# Reading a nanobody interface on a helical DUF6966 protein

A tryptophan, with its broad indole ring, was the most distinctive residue of this site on a DUF6966 domain-containing protein from Curtobacterium. Around it lay a mostly helical surface of small and aliphatic residues, along with a serine, an aspartate and a glutamate. The binder was a nanobody of 118 residues. All structures and binding effects here were computed, not measured, and may be mistaken.

Target sequence, possibly one domain of the protein: MGKQPRTVSALLAEVRGAVDEVRTVAAAEHDSARQGAATWLDSVFADVGTRAELRAAAKLALGLWGGMGSFSDANTREDGAAIDRLGRALTRARRSWFVREG

Starting nanobody: QVKLEESGGGLVQAGGSLRLSCAASGSNFLIYTMGWFRQAPGKEREFVADITGFPGITYYADSVKGRFTIYRDNYKNTVYLQMNSLKPEDTAVYYCNATHQIRGKDYWGQGTQVTVSS

Folding the sequences together gives this model.
Amino acid sequence: MGKQPRTVSALLAEVRGAVDEVRTVAAAEHDSARQGAATWLDSVFADVGTRAELRAAAKLALGLWGGMGSFSDANTREDGAAIDRLGRALTRARRSWFVREG
Amino acid sequence: QVKLEESGGGLVQAGGSLRLSCAASGSNFLIYTMGWFRQAPGKEREFVADITGFPGITYYADSVKGRFTIYRDNYKNTVYLQMNSLKPEDTAVYYCNATHQIRGKDYWGQGTQVTVSS
């Protein structure tokens, strides 16, 4: 039996959990820039309710890997794990062509 | 939704300075690219400057580079335009703009008059 298709709300929960982890590690490491990025990501996903909005928000957020500073440069193992978790959650959100609304 | 209220306009002599402010009310200020446009009588509204919410990347019209500085205070939900070395050609109504980066919707303030006398 295969997994049920993810919903917009399930993917949002995954993204938000990953952002929270990045924020927690960034705070512990006194990384104010990454804390700022986490705060901005809260804003990016705050108003998302539809699949189209989720995909657009994920595309915008993935810009952090594309040279919006040094976001993807890990300083520690914990930092790297949190960044990787977020990247995977965003990639799933970006590729949500078959995700059900709701 | 975001509502924008500009202030700081007025009459100033050429070579002088003014700082415009635009207070945004509503939620989620960081999702908006904030900007300034201006419109002189009989002319089309033209872009002056904008700034993203994060990391705060700025862009300026060529006509104002080196003289105007845009910056934002994300804690106060306010964007500013510091205008130095003002010229009579800068005379216009200045409009604050907010563009939602996900939805693309633009919001506009009512405008504030800047008049630069020679």

Numbering runs sequentially along each chain and follows no antibody scheme. At the start, the nanobody's CDR1 placed N28, L30 and I31 along the target's helix from T39 to V44, with N28 also reaching D47 in the following loop. In CDR2, F54 lay against the target's W40 and its neighbors. In CDR3, Q101 and I102 met the target helix bearing A56, A57 and L60, while R103 formed a salt bridge with the target's E53. Each trial changed the working design, meaning the best one so far, and was judged against it.

## Trial 1: I31L/I102L

Versus the starting design, the I31L/I102L variant was probably a much weaker binder. The nanobody's I31 had rested on the target's V44, and I102 on A56, A57 and L60. With leucines in both places, the complex could not be modelled reliably. Leucine matches isoleucine in size but branches one carbon farther from the backbone, so the difficulty may have been one of shape. Neither substitution was kept.

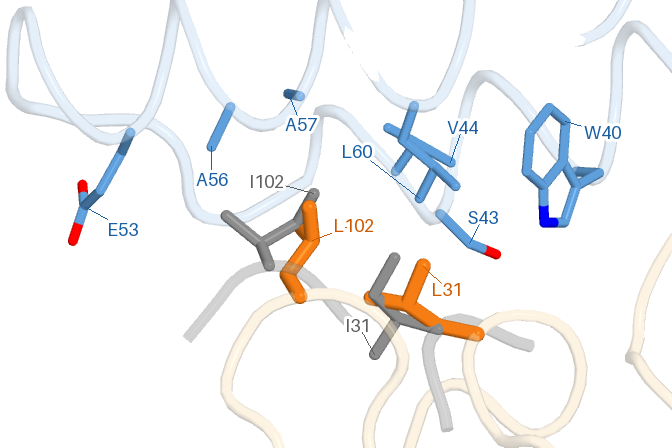
I31L/I102L near the target's V44, A56, A57 and L60, with old side chains in gray, new ones in orange and target residues in blue. These views use one predicted model apiece and draw its polar contacts as dashes; the text follows the consensus of the predictions, so the two can differ.

## Trial 2: I31V/I102V

I31V/I102V was predicted to be favorable for binding. In CDR1, residue 31 shifted its contact from the target's V44 to S43. In CDR3, V102 took up V44 and kept A57, giving up A56 and L60, while nearby H100 gained a hydrogen bond to the target's D47.

Valine keeps the beta branch of isoleucine but is one carbon shorter, which may have let the loops settle closer to the helices. The benefit could not be assigned to either valine alone, and both entered the working design.

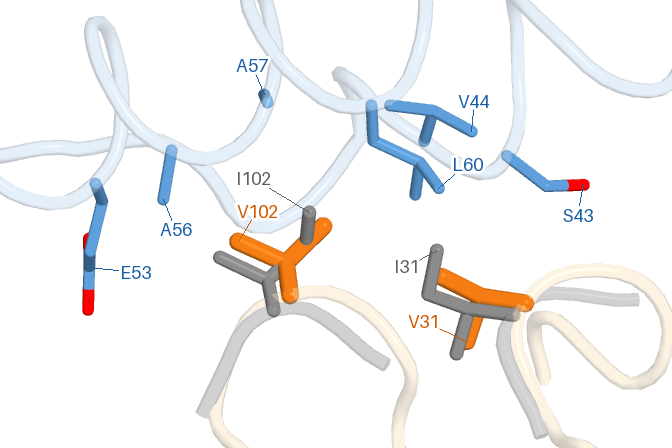
I31V/I102V with the target's S43, V44, A56, A57 and L60.

## Trial 3: G53P

The computed verdict on G53P was improved binding. The CDR2 glycine had only grazed the target's W40, whereas proline lay against it, although the nanobody's L30 lost its own contact with that tryptophan. Proline rings stack well on aromatic rings, and proline also restricts a backbone that glycine leaves flexible. Either property could have helped, the latter perhaps by steadying neighboring F54. P53 was carried forward.

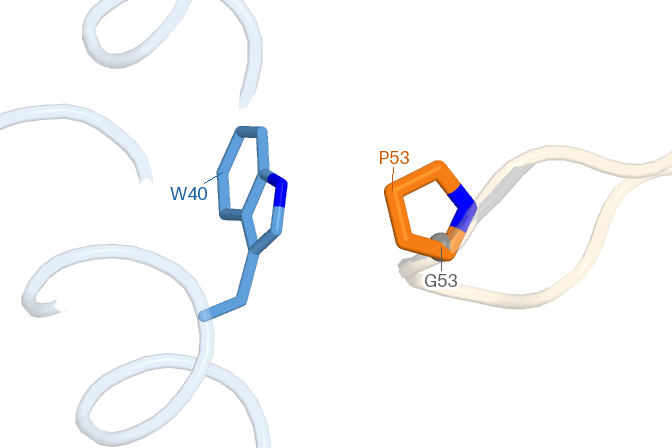
G53P beside the target's W40.

## Trial 4: V31H/P53A

Compared with the working design, V31H/P53A probably bound far more weakly. The nanobody's V31 had touched the target's S43 and P53 had touched W40, but the variant yielded no dependable binding geometry. Histidine put a bulkier, polar ring in place of a compact valine, and alanine removed the proline ring. Either could have been responsible, and both were discarded.

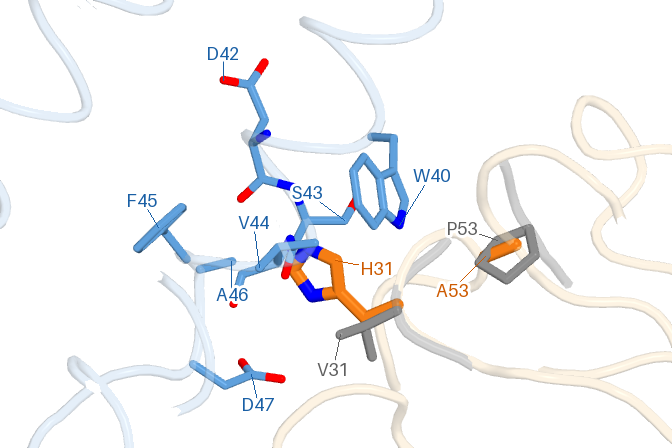
V31H/P53A laid onto the earlier design's pose, near the target's W40, S43, V44 and D47.

## Trial 5: N28H/P55I

N28H/P55I was predicted to be strongly unfavorable for binding. The nanobody's N28 had hydrogen-bonded to the target's S43, including its backbone, and to D47. Histidine merely leaned on S43 and A46. In CDR2, I55 made fuller contact with the target's M68 than proline had, and F54 reached M68 too.

Elsewhere, L30 regained the target's W40 and formed a backbone hydrogen bond to it, while P53 lost W40 and H100 lost its bond to D47. The new contacts apparently did not repay the lost ones, and the working design stayed as it was.

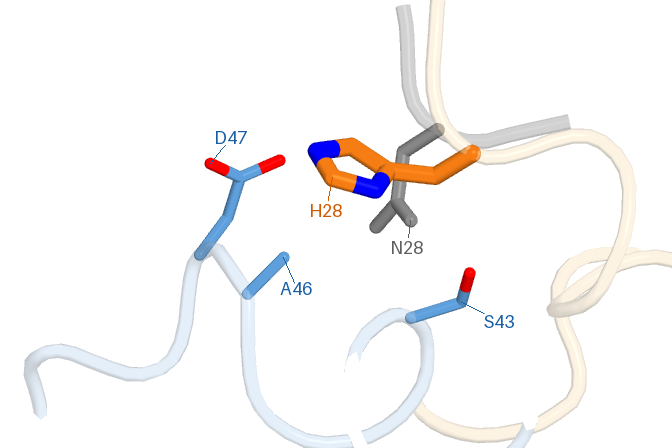
N28H with the target's S43, A46 and D47.

## Trial 6: N28S/F54T

The predicted verdict on N28S/F54T was greatly reduced binding, and the pair was dropped. No trustworthy arrangement of the complex emerged. Serine may have been too short to reproduce the bonds from N28 to the target's S43 and D47. Threonine offered much less surface than F54, which had covered the target's G36, A37, W40 and L64. With two anchoring residues changed together, their costs could not be separated.

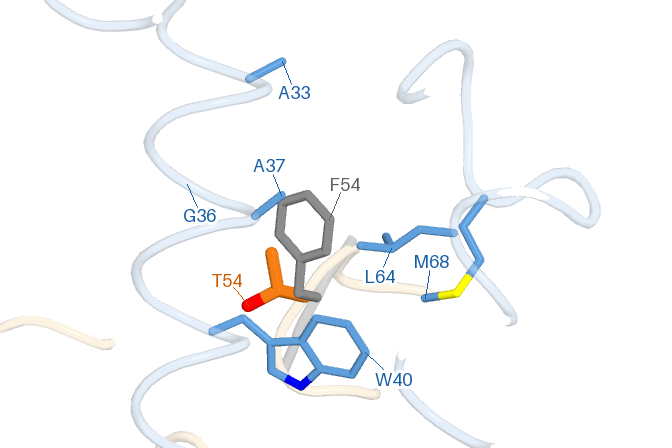
F54T laid onto the earlier design's pose, among the target's G36, A37, W40 and L64.

## Trial 7: F54N/R103F

Set against the working design, F54N/R103F was probably a far weaker binder. Again the model could not place the nanobody with any assurance. Asparagine brought a polar amide to the largely nonpolar patch around the target's W40. In CDR3, phenylalanine removed the charge of R103, which had paired with the target's E53 while also hydrogen-bonding to the backbone of D47. Each new side chain seemed poorly matched to its surroundings, and neither was retained.

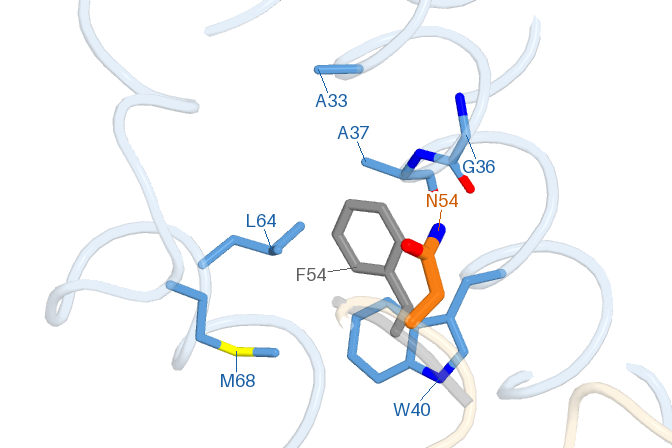
F54N laid onto the earlier design's pose, with the target's G36, A37, W40 and L64.

## Trial 8: N28K/Q101F

N28K/Q101F was computed to be highly unfavorable for binding and was set aside. In the working design, the nanobody's Q101 lay on the target's L60 and by now also hydrogen-bonded to W40. The variant had no reliably defined interface. Phenylalanine could not supply the glutamine's side-chain hydrogen bonding. Lysine at 28 might have seemed suited to the target's acidic D47, but its long, flexible chain was probably a poor stand-in for a short amide that both donates and accepts hydrogen bonds.

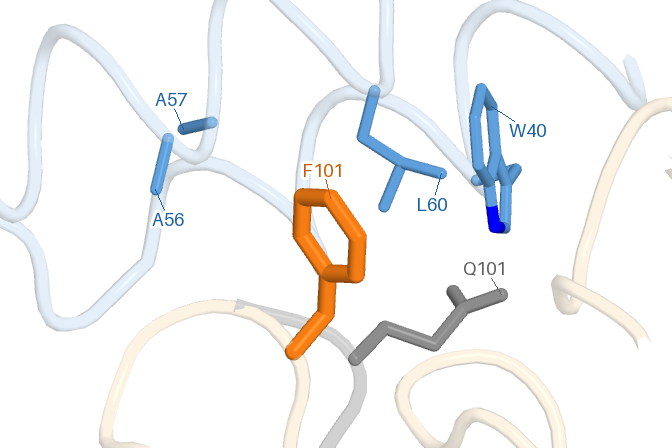
Q101F near the target's W40, A56, A57 and L60.

## Trial 9: L30M/P53V

The modelled verdict on L30M/P53V was sharply reduced binding. In CDR1, methionine kept the leucine's contact with the target's T39 and added W40. In CDR2, valine touched W40 as proline had. The only contact lost was the hydrogen bond from the nanobody's Q101 to W40, so the contacts gave little account of so large a drop. Greater flexibility after losing proline was one possibility. L30 and P53 remained in place.

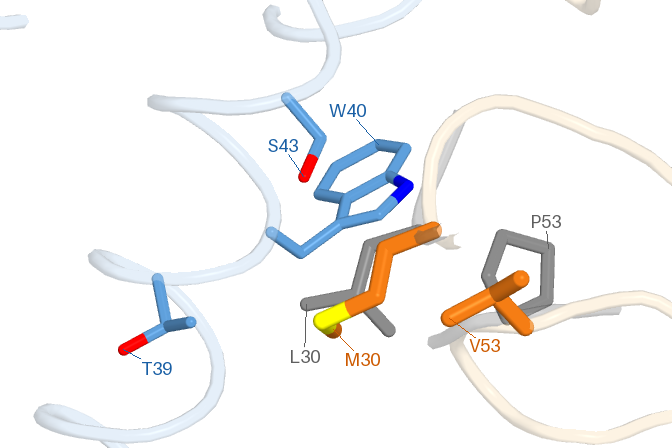
L30M/P53V with the target's T39, W40 and S43.

## Trial 10: P53L

Relative to the working design, the P53L variant probably bound much less well. Leucine made no lasting contact with the target, where proline had rested on W40. The effect spread to CDR1: N28 lost its hydrogen bonds to the target's S43 and D47, while N28, L30 and V31 picked up contacts with A46, W40 and V44, respectively.

This single substitution suggested that proline's compact, rigid ring mattered more than hydrophobicity, a reading consistent with the glycine, alanine and valine variants. Proline was retained.

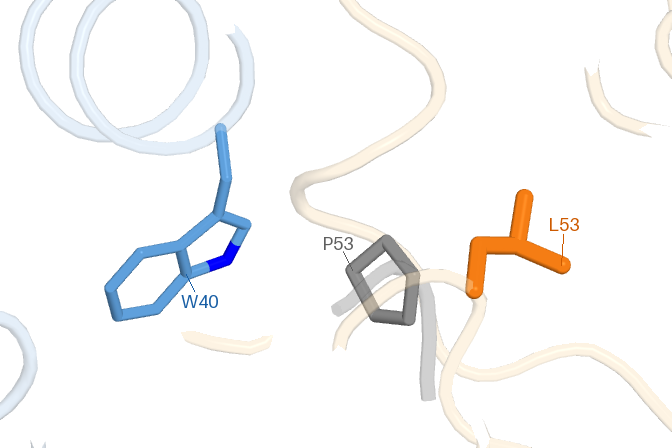
P53L beside the target's W40.

## Trial 11: T99R/K105V

T99R/K105V was expected to be favorable for binding. Neither CDR3 position held a persistent contact with the target before or after, so the contacts did not explain the gain. The pair moved a positive charge along the loop and may have influenced its conformation, but that was conjecture. Both substitutions joined the working design.

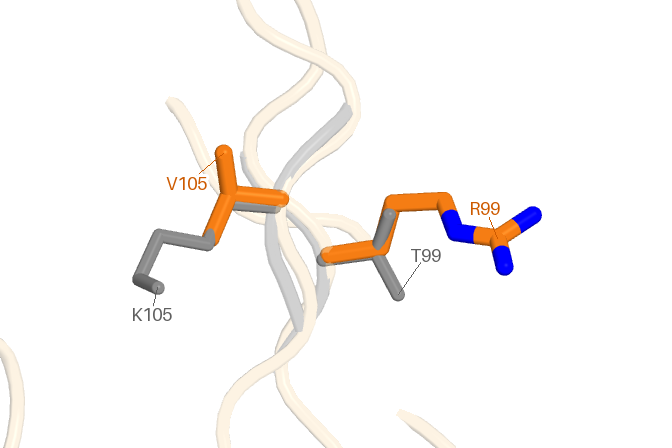
T99R/K105V, with no target residue close enough to be drawn.

## Trial 12: F54I/R103G

The computed verdict on F54I/R103G was much reduced binding, and neither change was adopted. The complex could not be placed with confidence. Isoleucine replaced the flat ring that had lain against the target's G36, A37, W40 and L64. Glycine removed the arginine side chain, and with it any chance of a salt bridge to the target's E53. The pairing left open how much each loss mattered.

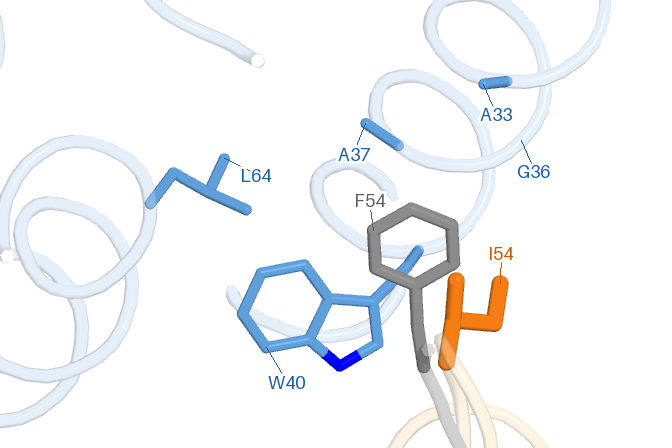
F54I laid onto the earlier design's pose, near the target's G36, A37, W40 and L64.

## Trial 13: F54I

Versus the working design, F54I alone was probably a far weaker binder. Isoleucine still touched the target's W40 but no longer reached G36, A37 or L64. Thus this substitution was enough for a large predicted loss even with R103 intact. Glycine and alanine leave a shallow stretch on a helix surface, which a flat aromatic ring can probably cover better than a branched chain. F54 stayed.

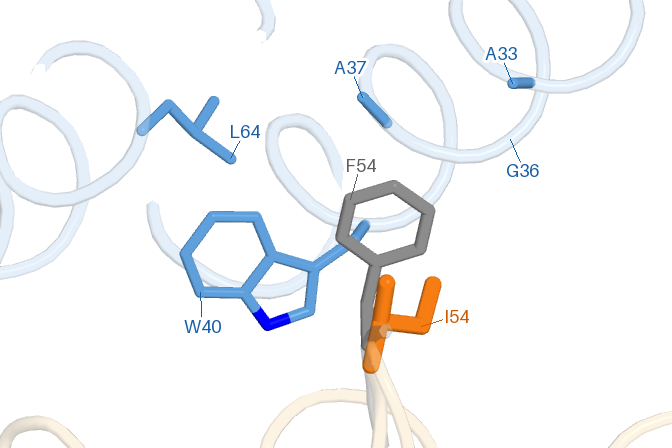
F54I with the target's G36, A37, W40 and L64.

## Trial 14: N28S/F54A

N28S/F54A was predicted to be very unfavorable for binding. The nanobody's S28 only brushed the target's S43 and A46, without the asparagine's hydrogen bonds, and A54 had no stable contact with the target. L30 regained W40, but that apparently fell well short of compensating for two shortened side chains. The working design was unchanged.

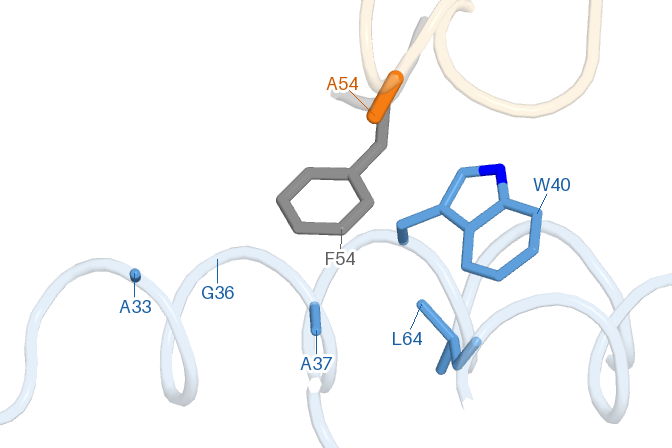
F54A near the target's G36, A37, W40 and L64.

## Trial 15: F54A

The predicted verdict on F54A by itself was greatly reduced binding, so it was not kept. Like isoleucine, alanine touched the target's W40 while losing G36, A37 and L64. Reaching the tryptophan was evidently not enough without covering the surrounding patch. Because F54A was so costly alone, the preceding trial could not establish a separate penalty for N28S.

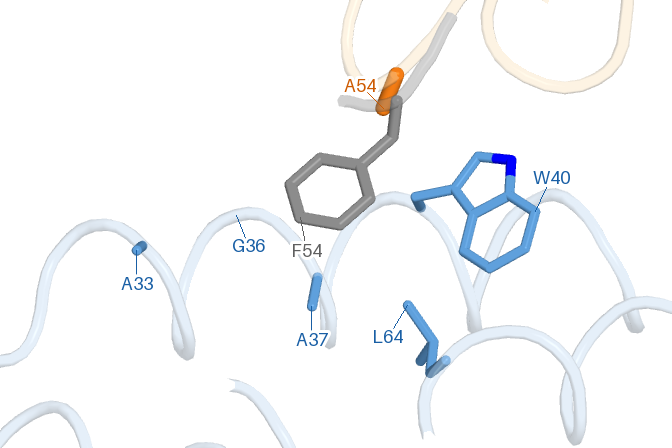
F54A as a single substitution, with the target's G36, A37, W40 and L64.

## Trial 16: F54I/Q101P

Next to the working design, F54I/Q101P probably bound far more weakly and was rejected. Again I54 retained only the target's W40. In CDR3, P101 kept the contact with the target's L60 but lacked the glutamine's hydrogen bond to W40, and adjacent V102 lost V44. Proline did not rescue F54I, though whether it added harm of its own remained unclear.

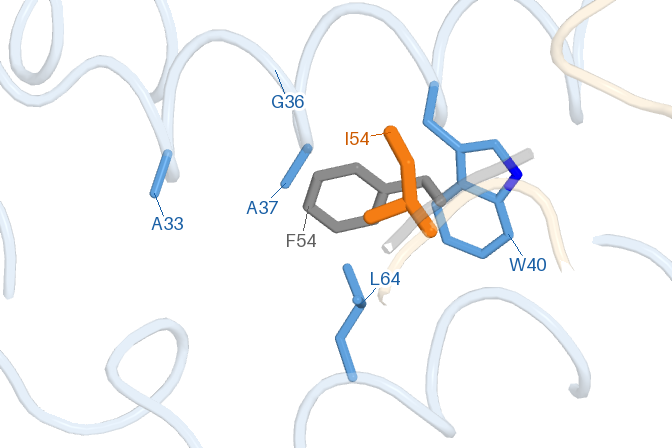
F54I, from the F54I/Q101P variant, among the target's G36, A37, W40 and L64.

## Trial 17: V31L/V102M

V31L/V102M was modelled as strongly unfavorable for binding. The nanobody's L31 added the target's V44 to its S43 contact, and L30 regained W40. M102 touched the target's A56, A57 and L60, as the original isoleucine had, in place of the valine's V44, E53 and A57.

Meanwhile, N28 lost its close fit and backbone hydrogen bond with the target's S43, and R103 lost its bond to the D47 backbone. The longer side chains may have held the loops away from these partners, in keeping with the earlier leucine and valine pairs. Both valines were retained.

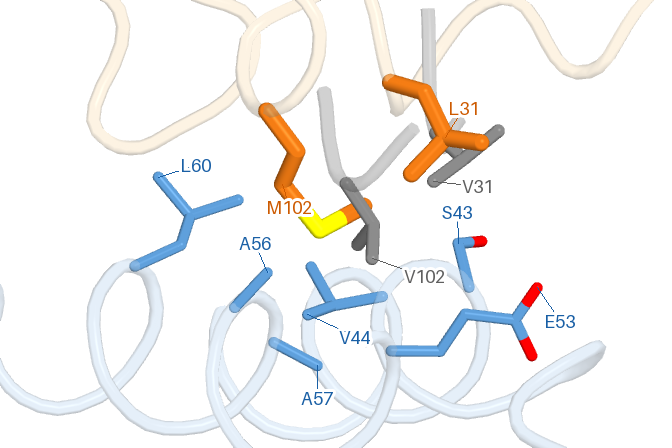
V31L/V102M with the target's S43, V44, E53, A56, A57 and L60.

## The resulting design and what the target favored

The best design came from trial 11 and carried I31V/G53P/T99R/I102V/K105V. It was predicted to bind far better than the start, with moderate confidence in its modelled interface.

Final nanobody: QVKLEESGGGLVQAGGSLRLSCAASGSNFLVYTMGWFRQAPGKEREFVADITPFPGITYYADSVKGRFTIYRDNYKNTVYLQMNSLKPEDTAVYYCNARHQVRGVDYWGQGTQVTVSS

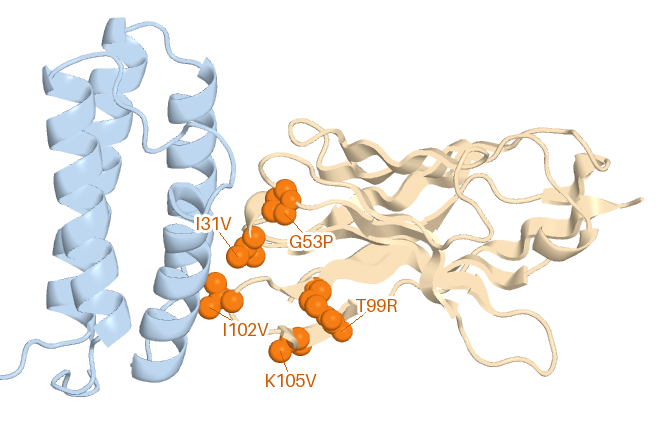
The whole final complex, with the target in pale blue, the nanobody in pale orange and side chains that differ from the start as orange spheres.

The predictions most clearly favored F54 spread over the target's G36, A37, W40 and L64, with a compact, rigid P53 beside it against W40. Single substitutions supported both preferences. Paired substitutions favored small, beta-branched valines at nanobody position 31, against the target's S43, and position 102, against V44, E53 and A57. R99 and V105 were favored together without a direct contact to explain it.

The best models also kept L30 on the target's T39 and a set of polar anchors: the N28 amide bonded to S43 and D47, the Q101 amide bonded to W40, and the positive R103 paired with E53 and bonded to the D47 backbone. These nanobody residues were only changed in pairs, so their individual importance was less certain. The predictions argued against smaller or nonaromatic residues at 54, replacing proline at 53, longer side chains at 31 and 102, and extra nonpolar contact bought at the expense of those hydrogen bonds.